# Designing a minibinder against bleomycin resistance protein

The target is a bacterial bleomycin resistance protein: MAENFVSNLLIPELLCADFNKSLNFYTEILGFEIRYDREEGFAMLEREGVQIMLDQNRSDNWVSGPLEYPYGRGINLQINTTSIVDLYESVKKANARIYLPLKEEWYQANEVMLGCLQFIVLDIDGYMLRFSQDIGTKPV

The starting minibinder: RSYVDSEDLEVVEENEDDVDVILNDEYKPDVIYDVILQAMAVAAGGDDDDYSEYYKYYTLLGLERDPDNPNRARIRLRRKR

Predicted structure:
């Protein structure tokens, strides 16, 4: 039986200046899989349960204002992963635009510190993707 | 180059697929990527000064700070098949 597709409760949709170029980046470099797509330049992507839609920018898209590179100013998408070293190597080998290199980060959450390994890469249109792998907690 | 001395990296075989590397030294958070790769190289019995390709042989399962010794960390690895 085919696997059921279940939509997440939150699914970002990113407008792309060049859909095919962005699709290749997300699938070949970042390891997202296409769950379904449409010929006019749309794809529903999934990786480790994270879902992102890519959509070709056209004159009839829903936009809150004019789009100028880099897209997505003021947002970064945190994407959790269990294989951050492999992902970081793929990003480096593709010569992708790394905004922040892989680092160990600790963030306060109430009485504990939450630890992660994280890096930030820009996609084709400049959307910030913040990949994070949990490494546990420690006392404040 | 290496960011930690190989003598500060102790290999602990957990089972046929999993290898832990105990780091007995401080490291700066911004060089953790290189430290992880050094650990992979040592786990493979390779040269920890030439570690750039060892991500091909291991998956990082986790990194744990020792609660009793904050200068010690456990880097947990799984062999790739």
């Amino acid at each position: 039986m085919a696997e059921n597709f279940v939509s997440n409760l939150l699914i970002p949709e990113l407008l792309c200046a060049d859909f095919n170029k962005s699709l290749n980046f997300y699938t070949e470099i970042l390891g997202f899989e296409i769950r379904y797509d449409r010929e006019e330049g749309f794809a529903m992507l999934e990786r480790e349960g994270v879902q992102i839609m890519l959509d070709q920018n056209r004159s009839d898209n829903w936009v809150s204002g004019p789009l100028e590179y880099p897209y997505g100013r003021g947002i970064n998408l945190q994407i959790n992963t269990t294989s951050i070293v492999d992902l970081y190597e793929s990003v480096k080998k593709a010569n992708a635009r790394i905004y922040l290199p892989l680092k160990e980060e600790w963030y306060q959450a109430n009485e504990v510190m939450l630890g992660c390994l994280q890096f930030i890469v820009l996609d084709i249109d400049g959307y910030m993707l913040r990949f994070s792998q949990d490494i546990g907690t420690k006392p404040v | 180059r290496s960011y930690v001395d190989s003598e500060d990296l102790e290999v602990v075989e957990e089972n046929e697929d999993d290898v832990d590397v105990i780091l007995n030294d401080e490291y700066k958070p911004d060089v953790i990527y290189d430290v992880i790769l050094q650990a992979m190289a040592v786990a493979a019995g390779g040269d920890d000064d030439d570690y750039s390709e060892y991500y091909k042989y291991y998956t990082l399962l986790g990194l744990e700070r020792d609660p009793d010794n904050p200068n010690r960390a456990r880097i947990r690895l799984r062999r790739k098949r």

All structures and binding effects here were computed rather than measured, so they may be mistaken.

## The third strand and the helices

Round 1 tried L61Y on the binder's third strand, where Leu61 only grazed the target's Gln133. The substitution was predicted to be neutral and was not kept. Tyrosine made equally little contact, suggesting that this position contributes little.

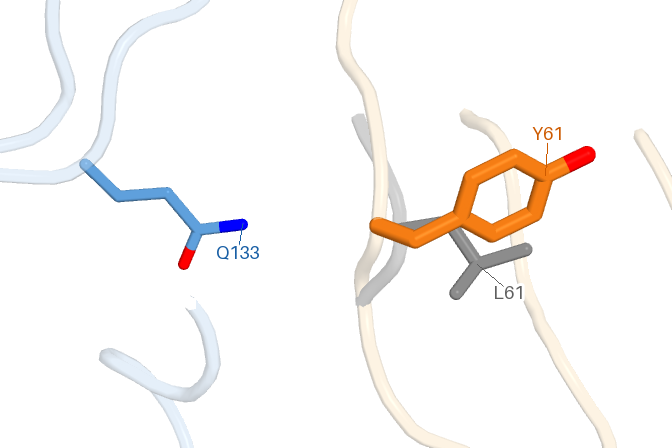
L61Y near target Gln133, with the old side chain in gray, the new one in orange and target residues in blue. Each close-up shows one of several predicted models, with close polar atoms joined by dashes; some don't hold up in repeat predictions, and the text doesn't count them.

Round 2 combined Y55I/L61Q/K80M. Besides Leu61, this replaced Tyr55 in the second helix, which lay against target Glu89 and hydrogen-bonded to target Lys93, and loop residue Lys80, which formed a salt bridge with target Asp86. The variant ranked about level, so the parent stayed. Ile55 rested on the target's Val85, Asp86 and Glu89, while Gln61 and Met80 found no lasting partners. New packing may have offset the lost polar interactions.

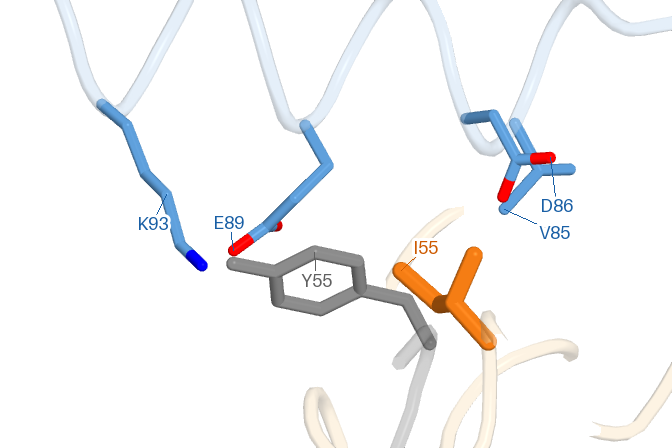
Y55I with target Val85, Asp86, Glu89 and Lys93.

In round 3, Y33I altered the first helix, where Tyr33 touched the target's Tyr88, Glu89 and Leu102 and hydrogen-bonded to that glutamate. The variant ranked better and became the parent. Ile33 nestled against target Val85, Tyr88 and Leu102, and the binder's Pro29, Ile32 and Ile36 gained contacts too. A smaller hydrophobic side chain probably let the helix settle closer to this nonpolar patch.

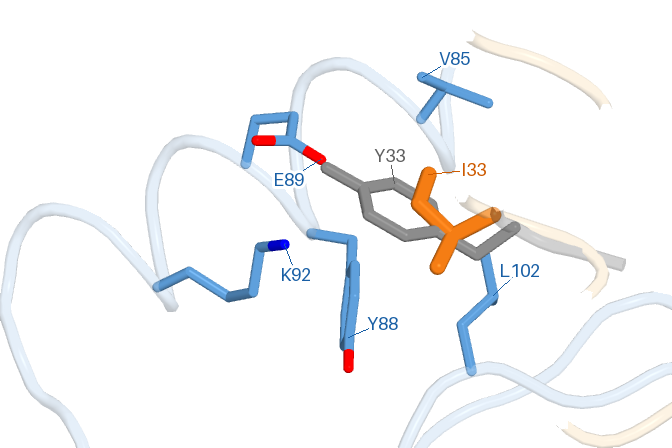
Y33I among target Val85, Tyr88, Glu89 and Leu102.

Round 4 made L63I in the third strand, where Leu63 leaned on target Ile135. This was predicted to boost binding and was carried forward. Ile63 kept the packing and added a hydrogen bond between its backbone and that of Ile135. Isoleucine branches close to the backbone and favors extended strands, which may have helped align the chains.

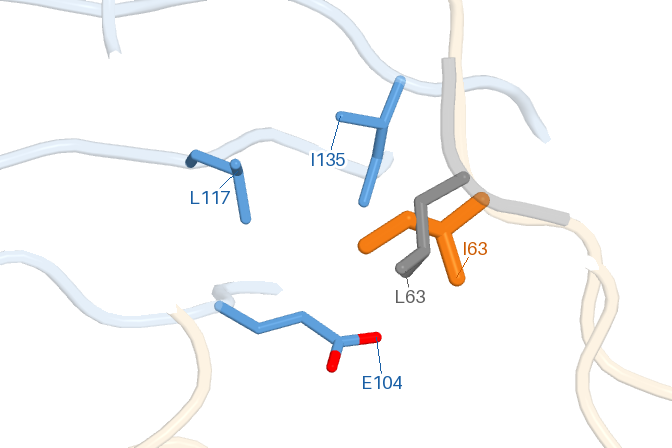
L63I with target Glu104, Leu117 and Ile135.

Round 5 brought K56D/L60Y/I63K. Lys56, in the second helix, sat near the target's similarly charged Lys93. Strand residue Leu60 touched target Val85 and Leu117 and hydrogen-bonded through its backbone to target Gln133, while Ile63 paired with target Ile135. The combination ranked far worse and was dropped. No reliable binding pose emerged. Placing polar groups against hydrophobic surface could have been the cause, though no substitution was isolated.

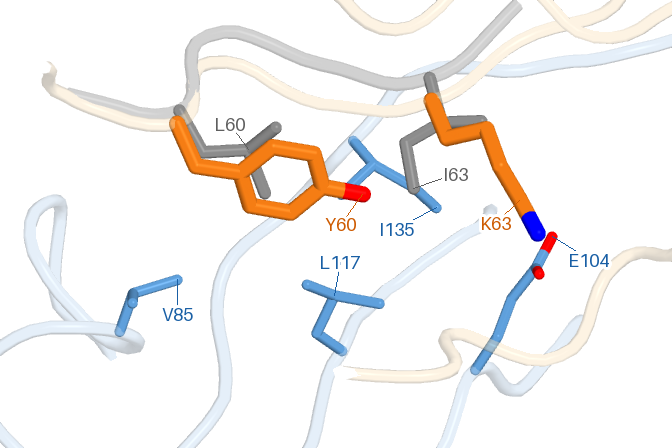
L60Y/I63K overlaid on the parent's pose, with target Val85, Glu104, Leu117 and Ile135.

## The loop and the first helix

Round 6 introduced D30E in the loop before the first helix, where Asp30 just brushed the target's Leu102 and Lys103. Predicted to be beneficial, it joined the parent. Glu30 lay along Lys103 and formed a salt bridge with it. The extra methylene probably brought the negative charge within reach.

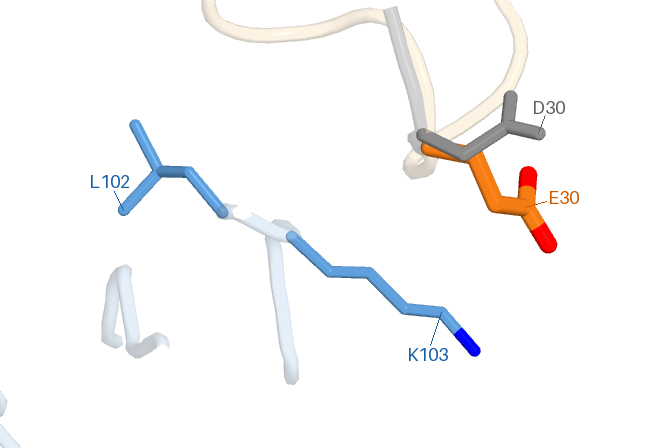
D30E beside target Leu102 and Lys103.

Round 7 tested I36F, replacing a first-helix isoleucine that rested on target Val85. It was predicted to diminish binding sharply and was discarded. The variant could not be placed on the target with confidence. Since both side chains are hydrophobic, the ring was probably too bulky for the space.

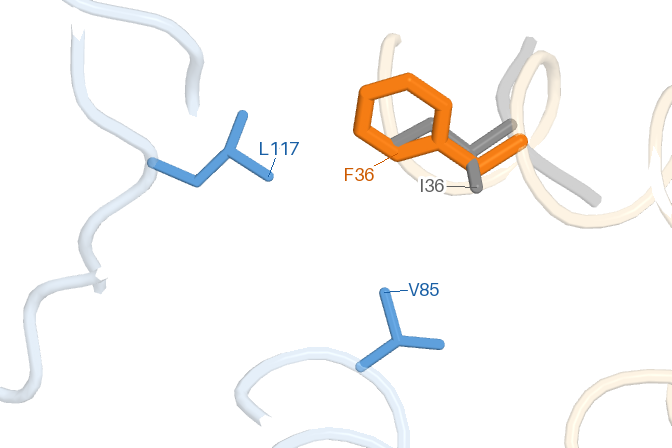
I36F with target Val85 and Leu117.

Round 8 joined E30F/I32Q/L60F. Glu30 had supplied the bridge to target Lys103, Ile32 in the first helix had fitted against the target's Leu102, Lys103, Glu104 and Leu117, and Leu60 had covered target Val85 and Leu117. The variant ranked far below the parent, which stayed. With no dependable pose, the cause was uncertain, but losing both the acid and a well-packed hydrophobic residue was a plausible one.

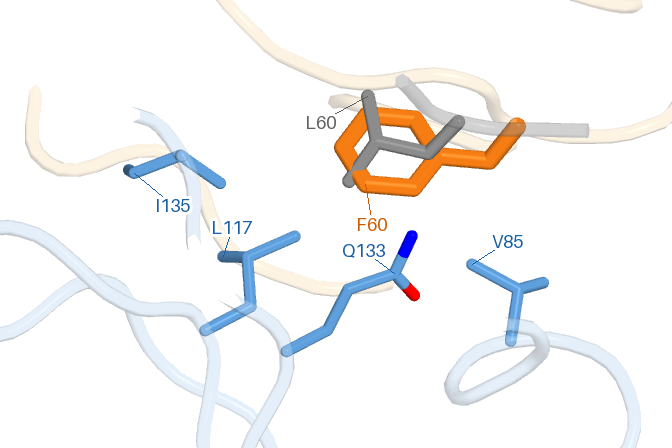
L60F with target Val85, Leu117, Gln133 and Ile135.

Round 9 applied I32R/R65G/K80Q, changing Ile32 along with the bridge from Lys80 to target Asp86. Strand residue Arg65 had formed a salt bridge with target Glu104 and touched target Trp106 and Lys138, despite sharing the latter's charge. The set was predicted to be strongly deleterious and was rejected. Its pose was unresolved. Removing the bridging residues while putting a charge into a packed site may have been too much together.

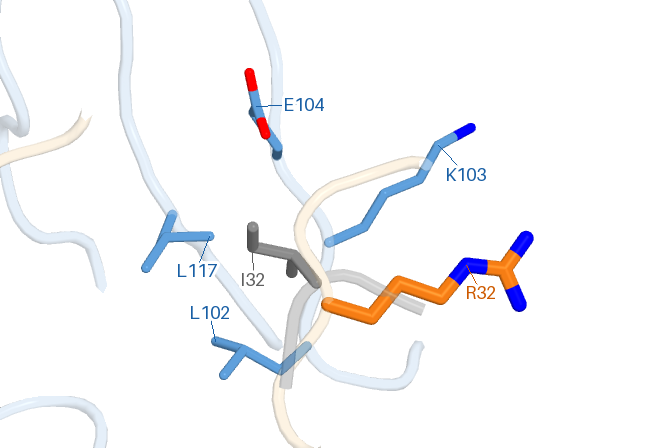
I32R among target Leu102, Lys103, Glu104 and Leu117.

## Around the target's helix and lysines

In round 10, E30K/Y55P/L60R replaced Glu30 at target Lys103, Leu60 at target Val85 and Leu117, and Tyr55, which now touched target Asp86 as well as Glu89 and Lys93. The design ranked much worse and was set aside. No trustworthy pose was found. Any of these could have contributed: lysine would repel Lys103, proline disrupts helices, and arginine suits nonpolar surfaces poorly.

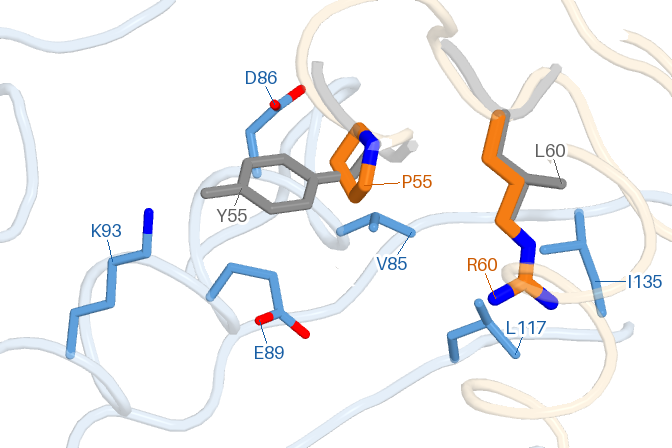
L60R/Y55P overlaid on the parent's pose, with target Val85, Asp86, Glu89, Lys93, Leu117 and Ile135.

Round 11 made Y55E alone, replacing the ring that lay over target Asp86 and Glu89 and hydrogen-bonded to target Lys93. This was predicted to diminish binding, and tyrosine stayed. Glu55 still touched both acids, but lost the hydrogen bond and brought its negative charge close to Glu89. Repulsion was a likely cause, since uncharged isoleucine had been tolerated in round 2, albeit alongside other substitutions.

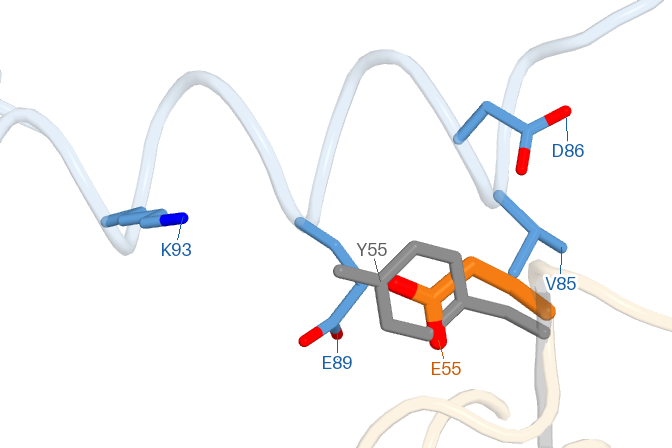
Y55E with target Val85, Asp86, Glu89 and Lys93.

Round 12 turned to P29E. This loop proline touched the target's Lys103 and Glu104 and shared a backbone hydrogen bond with the latter. The variant ranked worse and was not kept. Glu29 lost those interactions and sat near the like charge of Glu104, while the binder's Glu30 lost its bridge. Proline's rigidity had probably held the loop in position.

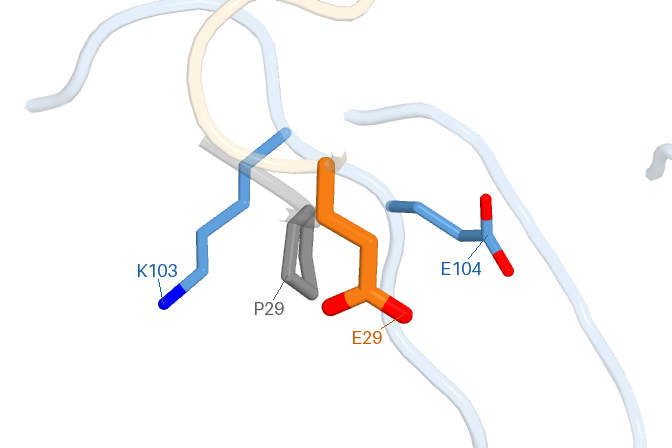
P29E beside target Lys103 and Glu104.

## The strand and loop contacts

Round 13 tested L60F by itself, at the leucine that touched target Val85 and Leu117 and bonded to target Gln133. The prediction was neutral, leaving the parent unchanged. Phe60 packed against all of these, though the hydrogen bond disappeared, as did the binder's Glu30 bridge and Ile63 backbone bond. The ring's broader packing may have compensated. This substitution alone therefore did not explain round 8.

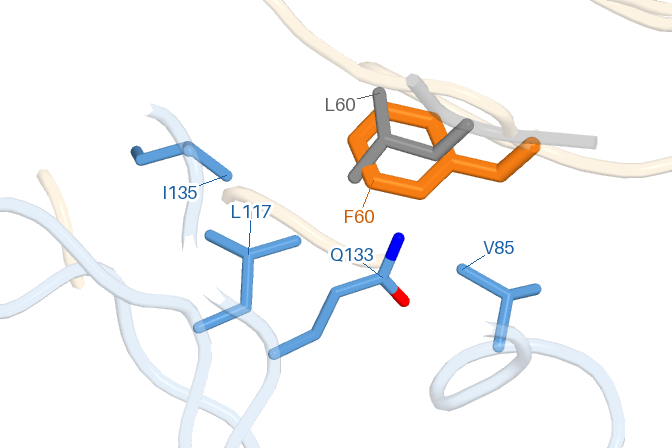
L60F on its own, with target Val85, Leu117, Gln133 and Ile135.

Round 14 used E30Q, swapping the acid paired with target Lys103 for an amide of similar size. It ranked far worse, so glutamate remained. Gln30 made no persistent contact, and the binder's Pro29 came away from target Lys103 and Glu104. Together with round 6, this suggested that the loop needs both charge and reach here.

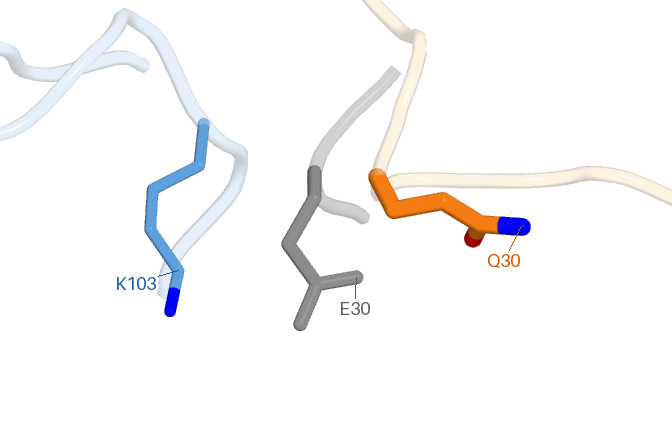
E30Q beside target Lys103.

Round 15 tried L60M, again replacing the leucine at target Val85, Leu117 and Gln133. It was predicted to be deleterious and was dropped. Met60 kept leucine's contacts, but the binder's Ile63 lost its backbone bond and its Pro67 left target Pro139. The contacts offered no clear explanation, as phenylalanine had lost the same bond without ranking worse.

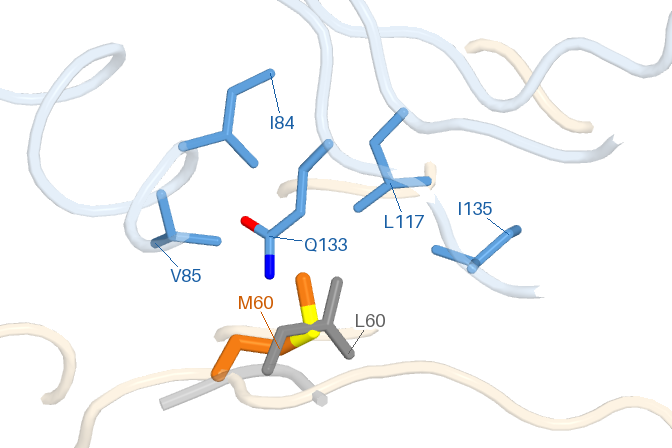
L60M with target Ile84, Val85, Leu117, Gln133 and Ile135.

Round 16 combined I32Q/L60I/R65A. Ile32 had packed against target residues 102–104 and Leu117, Leu60 against target Val85 and Leu117, and Arg65 had bridged to target Glu104. Predicted binding diminished greatly, and the parent stayed. Gln32 and Ala65 had no stable partners, Ile60 lost Val85, and the binder's Pro29 gave up its backbone bond. Weakening several neighboring contacts at once probably shifted the interface.

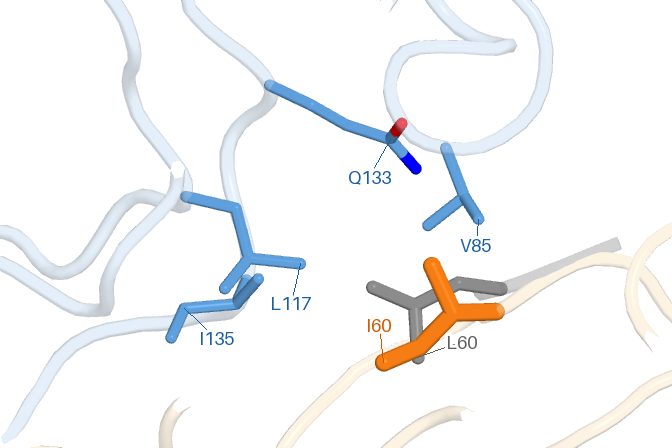
L60I with target Val85, Leu117, Gln133 and Ile135.

Round 17 made E13D/T59D/R65K. Loop residue Glu13 had no regular target contact, strand residue Thr59 skimmed target Thr82, and Arg65 met the target's Glu104, Trp106 and Lys138. The combination ranked better and was adopted. Lys65 preserved the bridge and packing, with the charge clash at Lys138 no longer apparent. Asp13 stayed clear of the target, and Asp59 approached the like charge of target Asp86. Relief near Lys138 may have helped, but no single substitution could be credited.

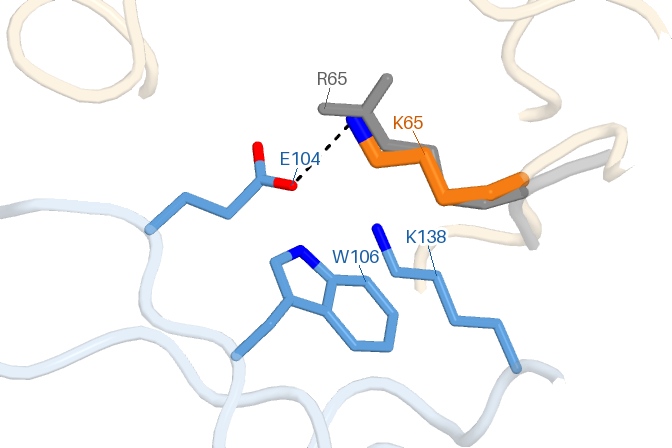
R65K with target Glu104, Trp106 and Lys138.

## What this target wants

The best design carried E13D/D30E/Y33I/T59D/L63I/R65K and ranked far better than the start, with a confidently predicted interface: RSYVDSEDLEVVDENEDDVDVILNDEYKPEVIIDVILQAMAVAAGGDDDDYSEYYKYYDLLGIEKDPDNPNRARIRLRRKR

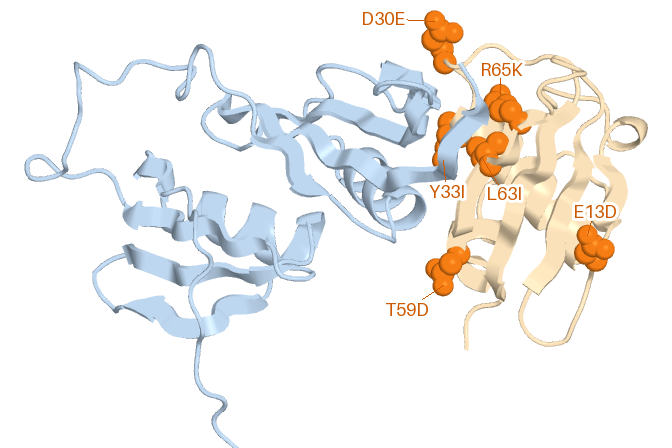
The final complex, with the target in pale blue, the binder in pale orange and side chains that differ from the start as orange spheres.

The predictions favor compact hydrophobic side chains over the target's Val85, Tyr88, Leu102 and Leu117: isoleucine at binder positions 32, 33 and 36, and leucine at 60, where phenylalanine is tolerated. Ile63 suits backbone pairing with target Ile135.

Around that core, they favor Pro29 against target Glu104, Glu30 reaching target Lys103, and an uncharged residue such as Tyr55 over the target's Asp86 and Glu89. A positive side chain at 65 pairs with target Glu104, although this position, like 32, was only changed in combinations.

They argue against a bulky ring at 36, methionine at 60, glutamate at 29 or 55, and removing the charge at 30. Polar or charged replacements in the hydrophobic core also look unfavorable, on the less direct evidence of combined substitutions.